Scientist: A loop phenylalanine stands out at this site on the Streptomyces DUF4352 domain-containing protein.

The target sequence is: MAGCSSSTDANVDPPPSSVPKREKAAGPTQKKDKAPVLTVGKNASYDAASSTTRATLSVTFRAAKYVTASEISAGKPKGRFAVITLEVTNNGSRDGAFHPYGFMKWEGGDRVAQGVATLYSTGTQSVDSTYHPGESVTGDVVLDVPRKGGTVSYYDGTGTASLTFVMPAK

The starting nanobody is: QVQLQESGGGLVQAGGSLRLSCAASAAVSRLLGVGWYRQAPGKERAAAAAADEDGRSDAADSVKGRFTISRDNAKNTVYLQMNSLKPEDTAVYYCAALFSDDDDKAYWGQGTQVTVSS

Structure prediction before any mutation:
């Protein structure tokens, strides 16, 4: 494990195909629960925390599908395009933000891909926004993922995933 | 843990160019994803450009073809090259990044002002 296990540099080696080795304090008394895991149709909330604003945003995973580049008028993907449809709602009393670009990670068991949220549009209202109390947006995020299936996790600056979306197998 | 600091903003005439820098306290070679966000006066913060872990980037339709992300691993810096600037590009620009060595934490810079005069 010597050189390979310590090679977290992106341009040296890819991560091993096996389990990532970042779990060193995943301790005996872990009471920070794992991020909610959403299949299509499910809803969960997360804390959109920052040093100045703490709000709970509700996210409904409305739909997911795989699309071709021509269906969304895009150039060629690195892997394959998927479109997830999310409804993001602020039912609280403070502003909260949802910013997927740069903050989504795909995992497929033997492979990880980061930065999978693209700026391609399907013509829906963007979910990438600050949400004032009572605001709700339903819109698409176009992902470029290595393959069908796996999960996509969203990170909101707190060091653990805020939400995890289960991608359809087909 | 990781700190990001933007610089390179300022006043520029329409049609001009600026290069924003985002200096990181962690190795940029460990960068897993980066986004450049902007907040125009009276508007919400929204993504302008983003790049994946391999440096492949794209840009929002309003800036496509004009904004490009790059990085310099030796200087631990990510750049946003902004060309053909328009008054509507006036905003505070923030870099945001995800790094592999910090439990996949996402970090934001403090922002740098870009003002495009007509």
């Amino acid at each position: 494990m010597a050189g390979c296990s310590s090679s977290t540099d992106a341009n040296v080696d890819p991560p091993p195909s096996s389990v990532p080795k970042r779990e060193k304090a995943a301790g005996p008394t872990q009471k920070k629960d794992k991020a909610p895991v959403l299949t299509v149709g499910k809803n969960a909330s997360y804390d959109a925390a920052s040093s100045t604003t703490r709000a709970t945003l509700s996210v409904t995973f409305r739909a997911a599908k795989y699309v071709t580049a021509s269906e969304i008028s895009a150039g060629k993907p690195k892997g394959r395009f998927a479109v997830i449809t999310l409804e993001v709602t602020n039912n609280g009393s403070r502003d909260g933000a949802f910013h997927p670009y740069g903050f989504m990670k795909w995992e497929g068991g033997d492979r990880v891909a980061q930065g999978v949220a693209t700026l391609y549009s399907t013509g829906t209202q963007s979910v990438d926004s600050t949400y004032h109390p009572g605001e709700s947006v339903t819109g698409d995020v176009v992902l470029d993922v290595p393959r069908k299936g796996g999960t996509v996790s969203y990170y909101d600056g707190t060091g653990t995933a805020s939400l995890t979306f289960v991608m359809p197998a087909k | 843990q990781v700190q990001l600091q933007e610089s390179g903003g300022g006043l520029v005439q329409a049609g001009g160019s600026l290069r924003l820098s985002c200096a990181a306290s962690a190795a940029v070679s460990r960068l897993l994803g980066v986004g450049w966000y902007r907040q125009a006066p009276g508007k919400e913060r929204a993504a302008a450009a983003a790049a994946d872990e391999d440096g492949r980037s794209d840009a929002a339709d309003s800036v496509k073809g004009r904004f490009t992300i790059s990085r310099d691993n030796a200087k631990n810096t990510v750049y946003l090259q902004m060309n053909s600037l328009k008054p509507e590009d006036t905003a505070v620009y923030y870099c945001a990044a995800l790094f592999s060595d910090d439990d996949d934490k996402a970090y934001w810079g403090q922002g740098t002002q870009v003002t495009v005069s007509s």

How do they meet?

Colleague: That residue, target F103, lies against binder A96, A106 and W108. The binder's framework covers target H99 and Y101, while CDR2 and CDR3 form salt bridges with target K78 and K105, respectively. Numbering runs sequentially along each chain. Structures are computed, and every verdict on binding comes from a predicted interface score, not a measurement.

Scientist: What does the binder mutation R30H do?

Colleague: R30, in CDR1, has no stable contact with the target. The mutant ranks better and becomes the reference, the design that further mutations build on and are compared with. H30 also lacks a partner. Binder L98 gains packing against target Q114, but the link is unclear.

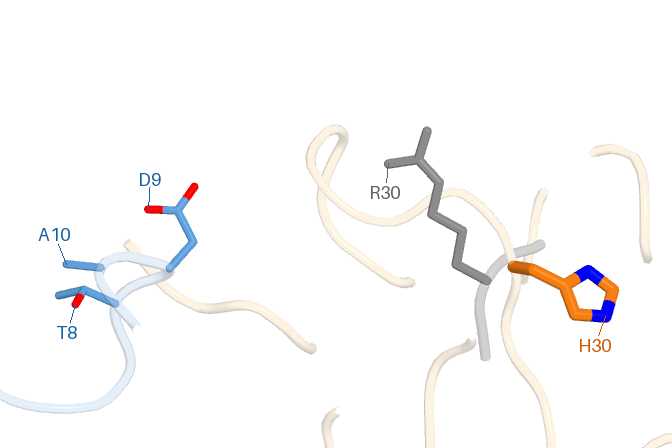
R30H near target T8, D9 and A10, with the old side chain gray, the new one orange and target residues blue. Here and below, any dashes link polar atoms that lie close in one sampled model; the text counts only contacts that most of the models share.

Scientist: And A59W, in CDR2?

Colleague: A59 grazes target L119. This mutant is far inferior by the score, with no reliable pose. The indole ring may be too large for that space.

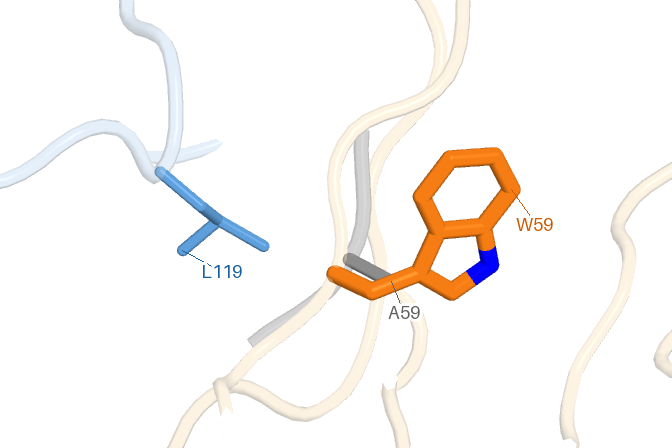
A59W beside target L119.

Scientist: What about L32V with D52E?

Colleague: L32 in CDR1 rests against target Q114, and D52 in CDR2 forms a salt bridge with target K78 and touches G115. The rank is about the same, so the reference stays. V32 reaches target K105 as well as Q114, while E52 trades its old partners for target V116. Binder Y37 and A47 lose hydrogen bonds as D104 gains one, so gains and losses may cancel.

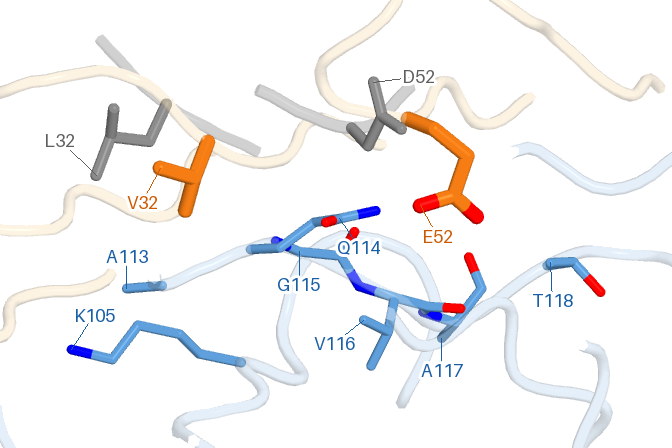
L32V and D52E with target K105, Q114, G115 and V116.

Scientist: How do G33D and Y107M fare together?

Colleague: G33 in CDR1 skims target G102, Q114 and G115, and Y107 in CDR3 brushes target F103. The pair ranks far worse and gives no dependable pose. A carboxylate may not fit where glycine sat, though neither mutation is tested alone.

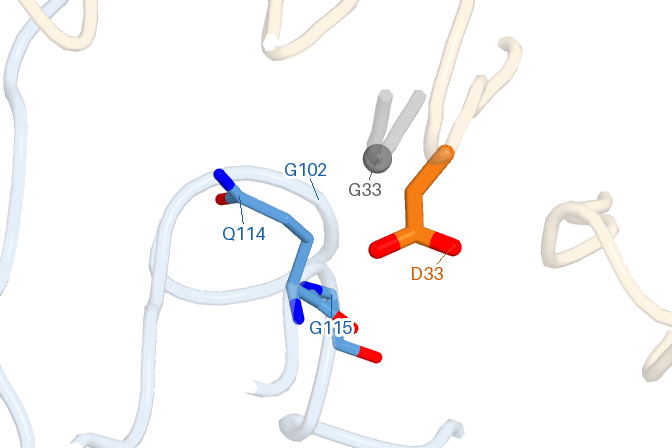
G33D with target G102, Q114 and G115.

Scientist: And L98Y with D103I, both in CDR3?

Colleague: L98 lies against target Q114 and Y155, while D103 has no regular partner. By the score, this mutant is far inferior. Its placement is uncertain, so contacts cannot say which mutation is responsible.

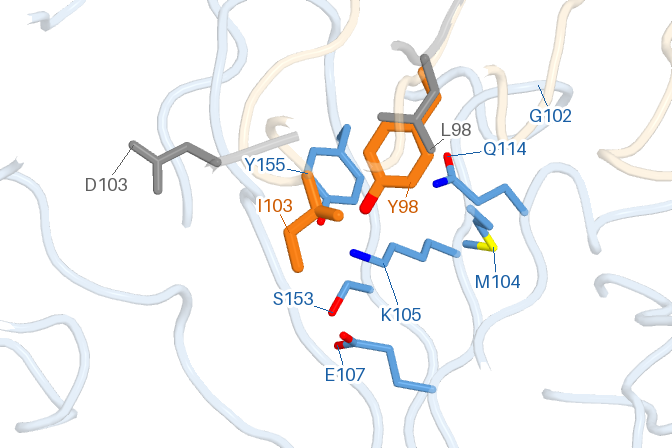
L98Y and D103I, overlaid on the reference pose, with target K105, Q114 and Y155.

Scientist: What does K105R do in the binder's CDR3?

Colleague: The lysine only brushes target G159. Arginine is superior by the score and joins the reference. It touches G159 just as lightly and the pose shifts, so its contacts leave the gain unexplained.

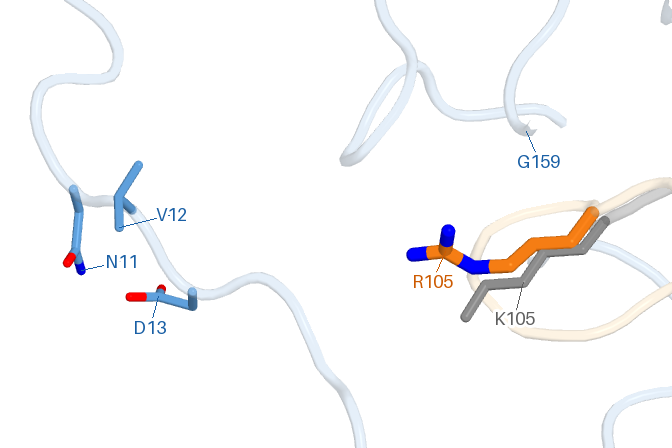
K105R with target N11, V12, D13 and G159.

Scientist: Back in CDR1, what about H30E?

Colleague: H30 makes no lasting contact. Glutamate ranks far worse. It finds no partner either, and the pose moves. Charge might matter at a distance, but that alone would not explain histidine outranking arginine.

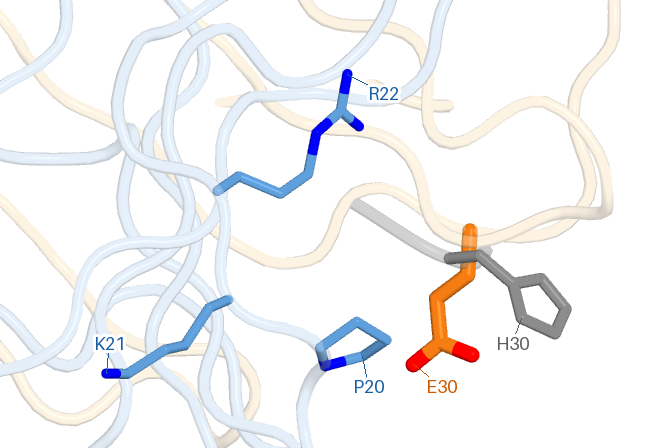
H30E near target P20, K21 and R22.

Scientist: And D102T?

Colleague: D102, in CDR3, grazes target V19. The mutant is much inferior by the score. T102 has no stable contact and the binder shifts: its Y37 loses packing with target Y101 and a hydrogen bond to the H99 backbone, and its E44 loses a bond to target H132. The cost may therefore arise in the framework.

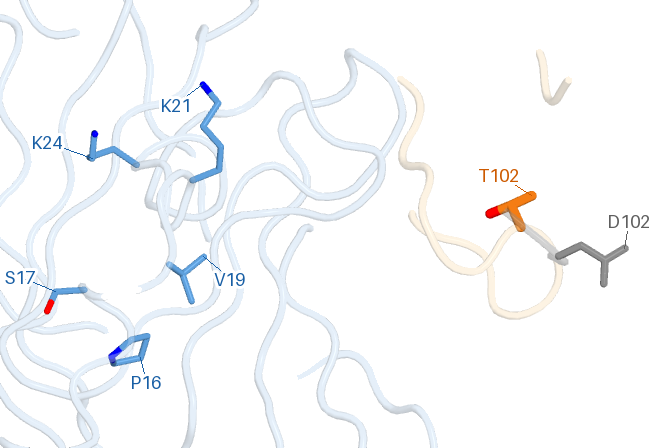
D102T near target S17, V19 and K21.

Scientist: What happens with L98Y alone?

Colleague: The leucine sits against target Q114 and Y155. Tyrosine ranks far worse, with no trustworthy pose. This mutation is thus harmful without D103I, perhaps because the longer, rigid ring cannot fit the leucine's space.

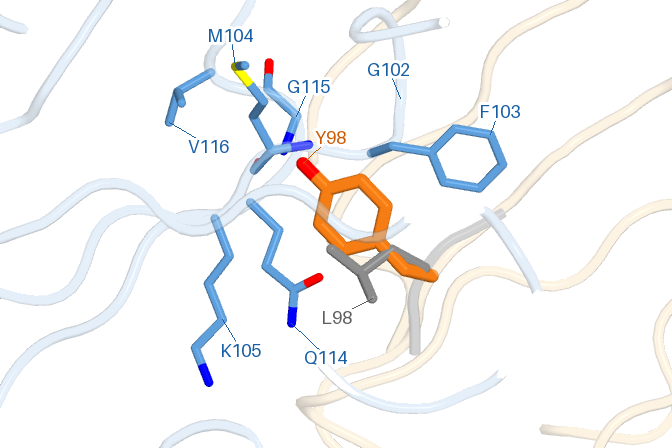
L98Y, overlaid on the reference pose, with target F103, K105 and Q114.

Scientist: How about D58S with D103E?

Colleague: D58 in CDR2 contacts target L119 and hydrogen-bonds to its backbone, while D103 now skims target K31 and T160. The mutant ranks better, and both mutations enter the reference. S58 keeps the L119 interactions and adds packing against target T118, while E103 has no stable partner. A small neutral hydroxyl may suit the leucine's surroundings better than a charge, but neither mutation can take sole credit.

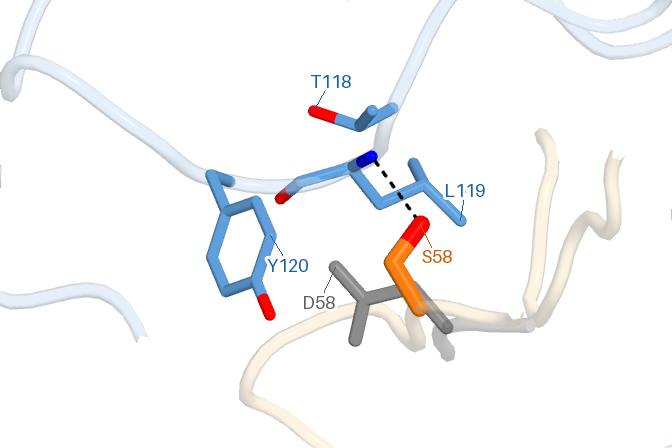
D58S with target T118, L119 and Y120.

Scientist: What about reversing a CDR2 charge with R56E?

Colleague: R56 hydrogen-bonds to the backbone of target K76 and leans on K78. The rank hardly changes, and the reference keeps arginine. E56 merely brushes K78. Either the old contacts matter little, or attraction to the lysine offsets their loss.

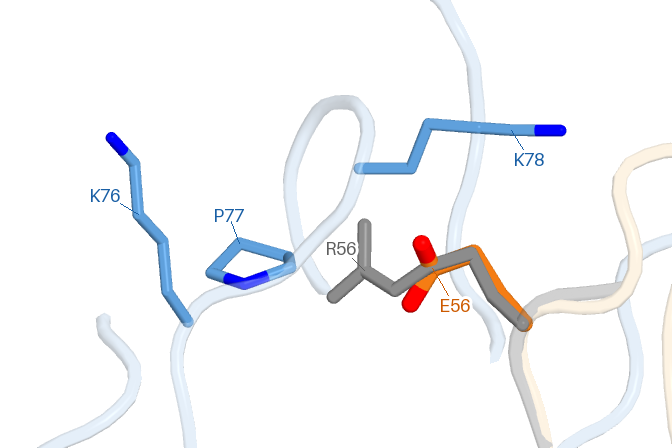
R56E with target K76, P77 and K78.

Scientist: And A51P, in the same loop?

Colleague: A51 lightly touches target G115. Proline is far inferior by the score. It grazes target A117 in a shifted pose. Despite new contacts elsewhere, binder D52 leaves target G115, and binder E53 loses target A113 and its backbone hydrogen bond with Q114. Proline's constrained backbone probably distorts this stretch.

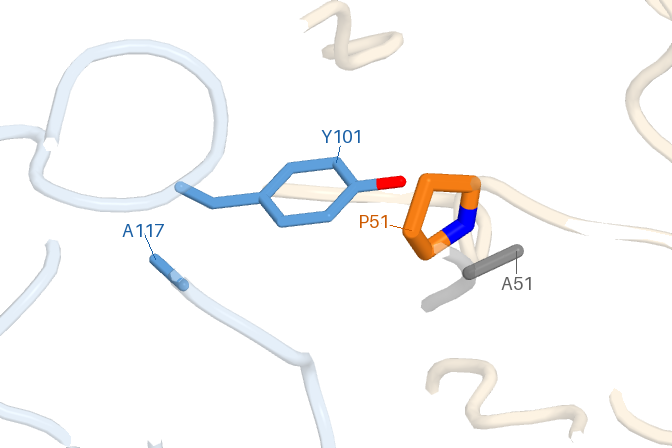
A51P with target Y101 and A117.

Scientist: What does E103R do?

Colleague: E103 has no persistent contact. The mutant is about level by the score and is not kept. R103 just reaches target T160, suggesting a peripheral position where either charge is acceptable.

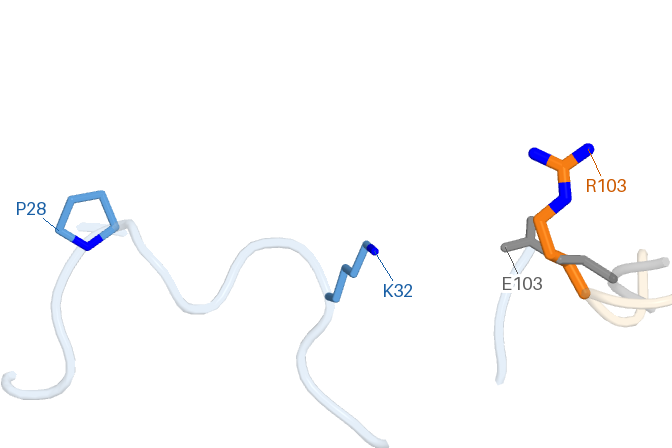
E103R near target P28 and K32.

Scientist: And V34W, in CDR1?

Colleague: V34 skims target G102. Tryptophan ranks about the same, so valine stays. W34 touches G102 no more firmly, so its bulk may point away from the interface. Binder A50 gains packing with target Y101, possibly balancing losses at binder E53 and S58.

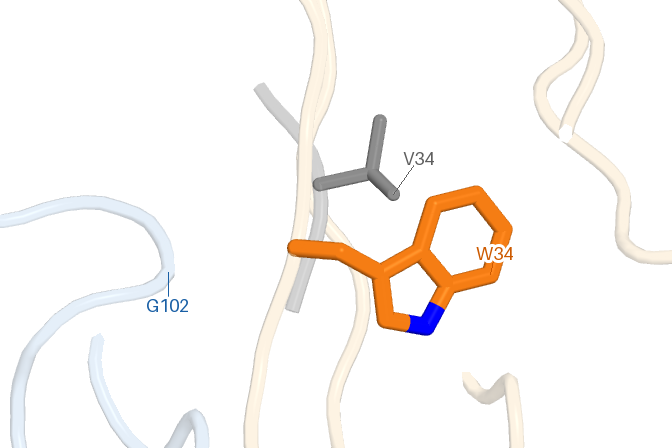
V34W beside target G102.

Scientist: How does G35S with D54V do?

Colleague: G35 in CDR1 brushes target Y101 and G102, and D54 in CDR2 forms a salt bridge with target K78. Together they rank worse. S35 contacts Y101 and bonds to its backbone, but V54 cannot keep the bridge. Binder E53 pairs with K78 instead and loses its backbone bond with target Q114. That exchange may be the cost, although the mutations are not separated.

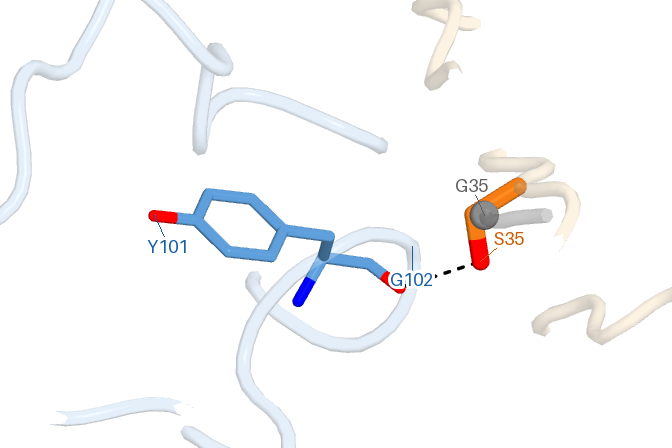
G35S with target Y101 and G102.

Scientist: What about L98R with A106E?

Colleague: In this reference, L98 rests on target Y155 and A106 on target F103. The score places the mutant far below it. Both new side chains contact F103, while binder A47 and E53 lose backbone hydrogen bonds. Charged groups likely suit that nonpolar ring poorly, but either mutation could be responsible.

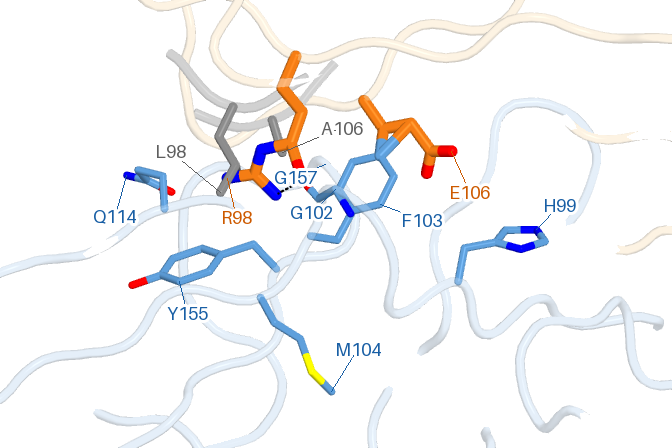
L98R and A106E with target F103, Q114 and Y155.

Scientist: And A51L with A96P?

Colleague: A51 grazes target G115, and A96 in CDR3 meets target F103. This mutant ranks far worse. P96 still meets F103, but L51 has no stable partner, binder D52 loses target K78 and G115, and binder E53 loses target A113. As with A51P, a disturbed CDR2 is plausible, though A96P may contribute.

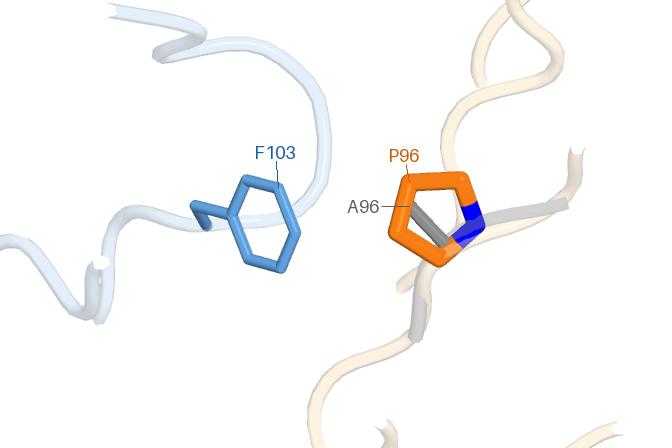
A96P beside target F103.

Scientist: Which design is best overall?

Colleague: The reference carrying R30H, D58S, D103E and K105R. It ranks far better than the start, and its interface is predicted with confidence.

Its sequence is: QVQLQESGGGLVQAGGSLRLSCAASAAVSHLLGVGWYRQAPGKERAAAAAADEDGRSSAADSVKGRFTISRDNAKNTVYLQMNSLKPEDTAVYYCAALFSDDEDRAYWGQGTQVTVSS

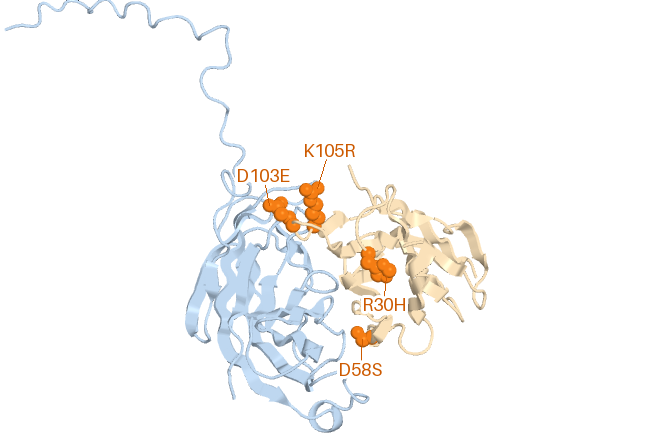
The whole final complex, with the target pale blue, the binder pale orange and side chains that differ from the start as orange spheres.

Scientist: So what does this target want from a binder?

Colleague: The predictions favor a nonpolar setting for target F103, supplied by binder A96, A106 and W108, with leucine at binder position 98 against target Y155. In the framework, Y37 offers a ring and a hydrogen-bonding hydroxyl to target H99 and Y101, while small A47 fits against target Y101 and L119 and bonds to D128 through its backbone. These framework roles rest on modelled contacts alone.

Acidic side chains face the target's lysines: binder D52 and D54 at K78, and binder D104 at K105. The favored CDR2 keeps alanine at 51, pairs the E53 backbone with target Q114, and presents a small hydrogen-bonding serine at 58 to target L119. Histidine at binder position 30 and arginine at 105 are also preferred, for unclear reasons, while positions 34, 56 and 103 tolerate some change.

The predictions argue against tryptophan at 59, tyrosine at 98, proline at 51, glutamate at 30 and threonine at 102. More tentatively, since the evidence comes from paired mutations, they disfavor crowding binder G33, removing the acid at 54 or placing charges against target F103.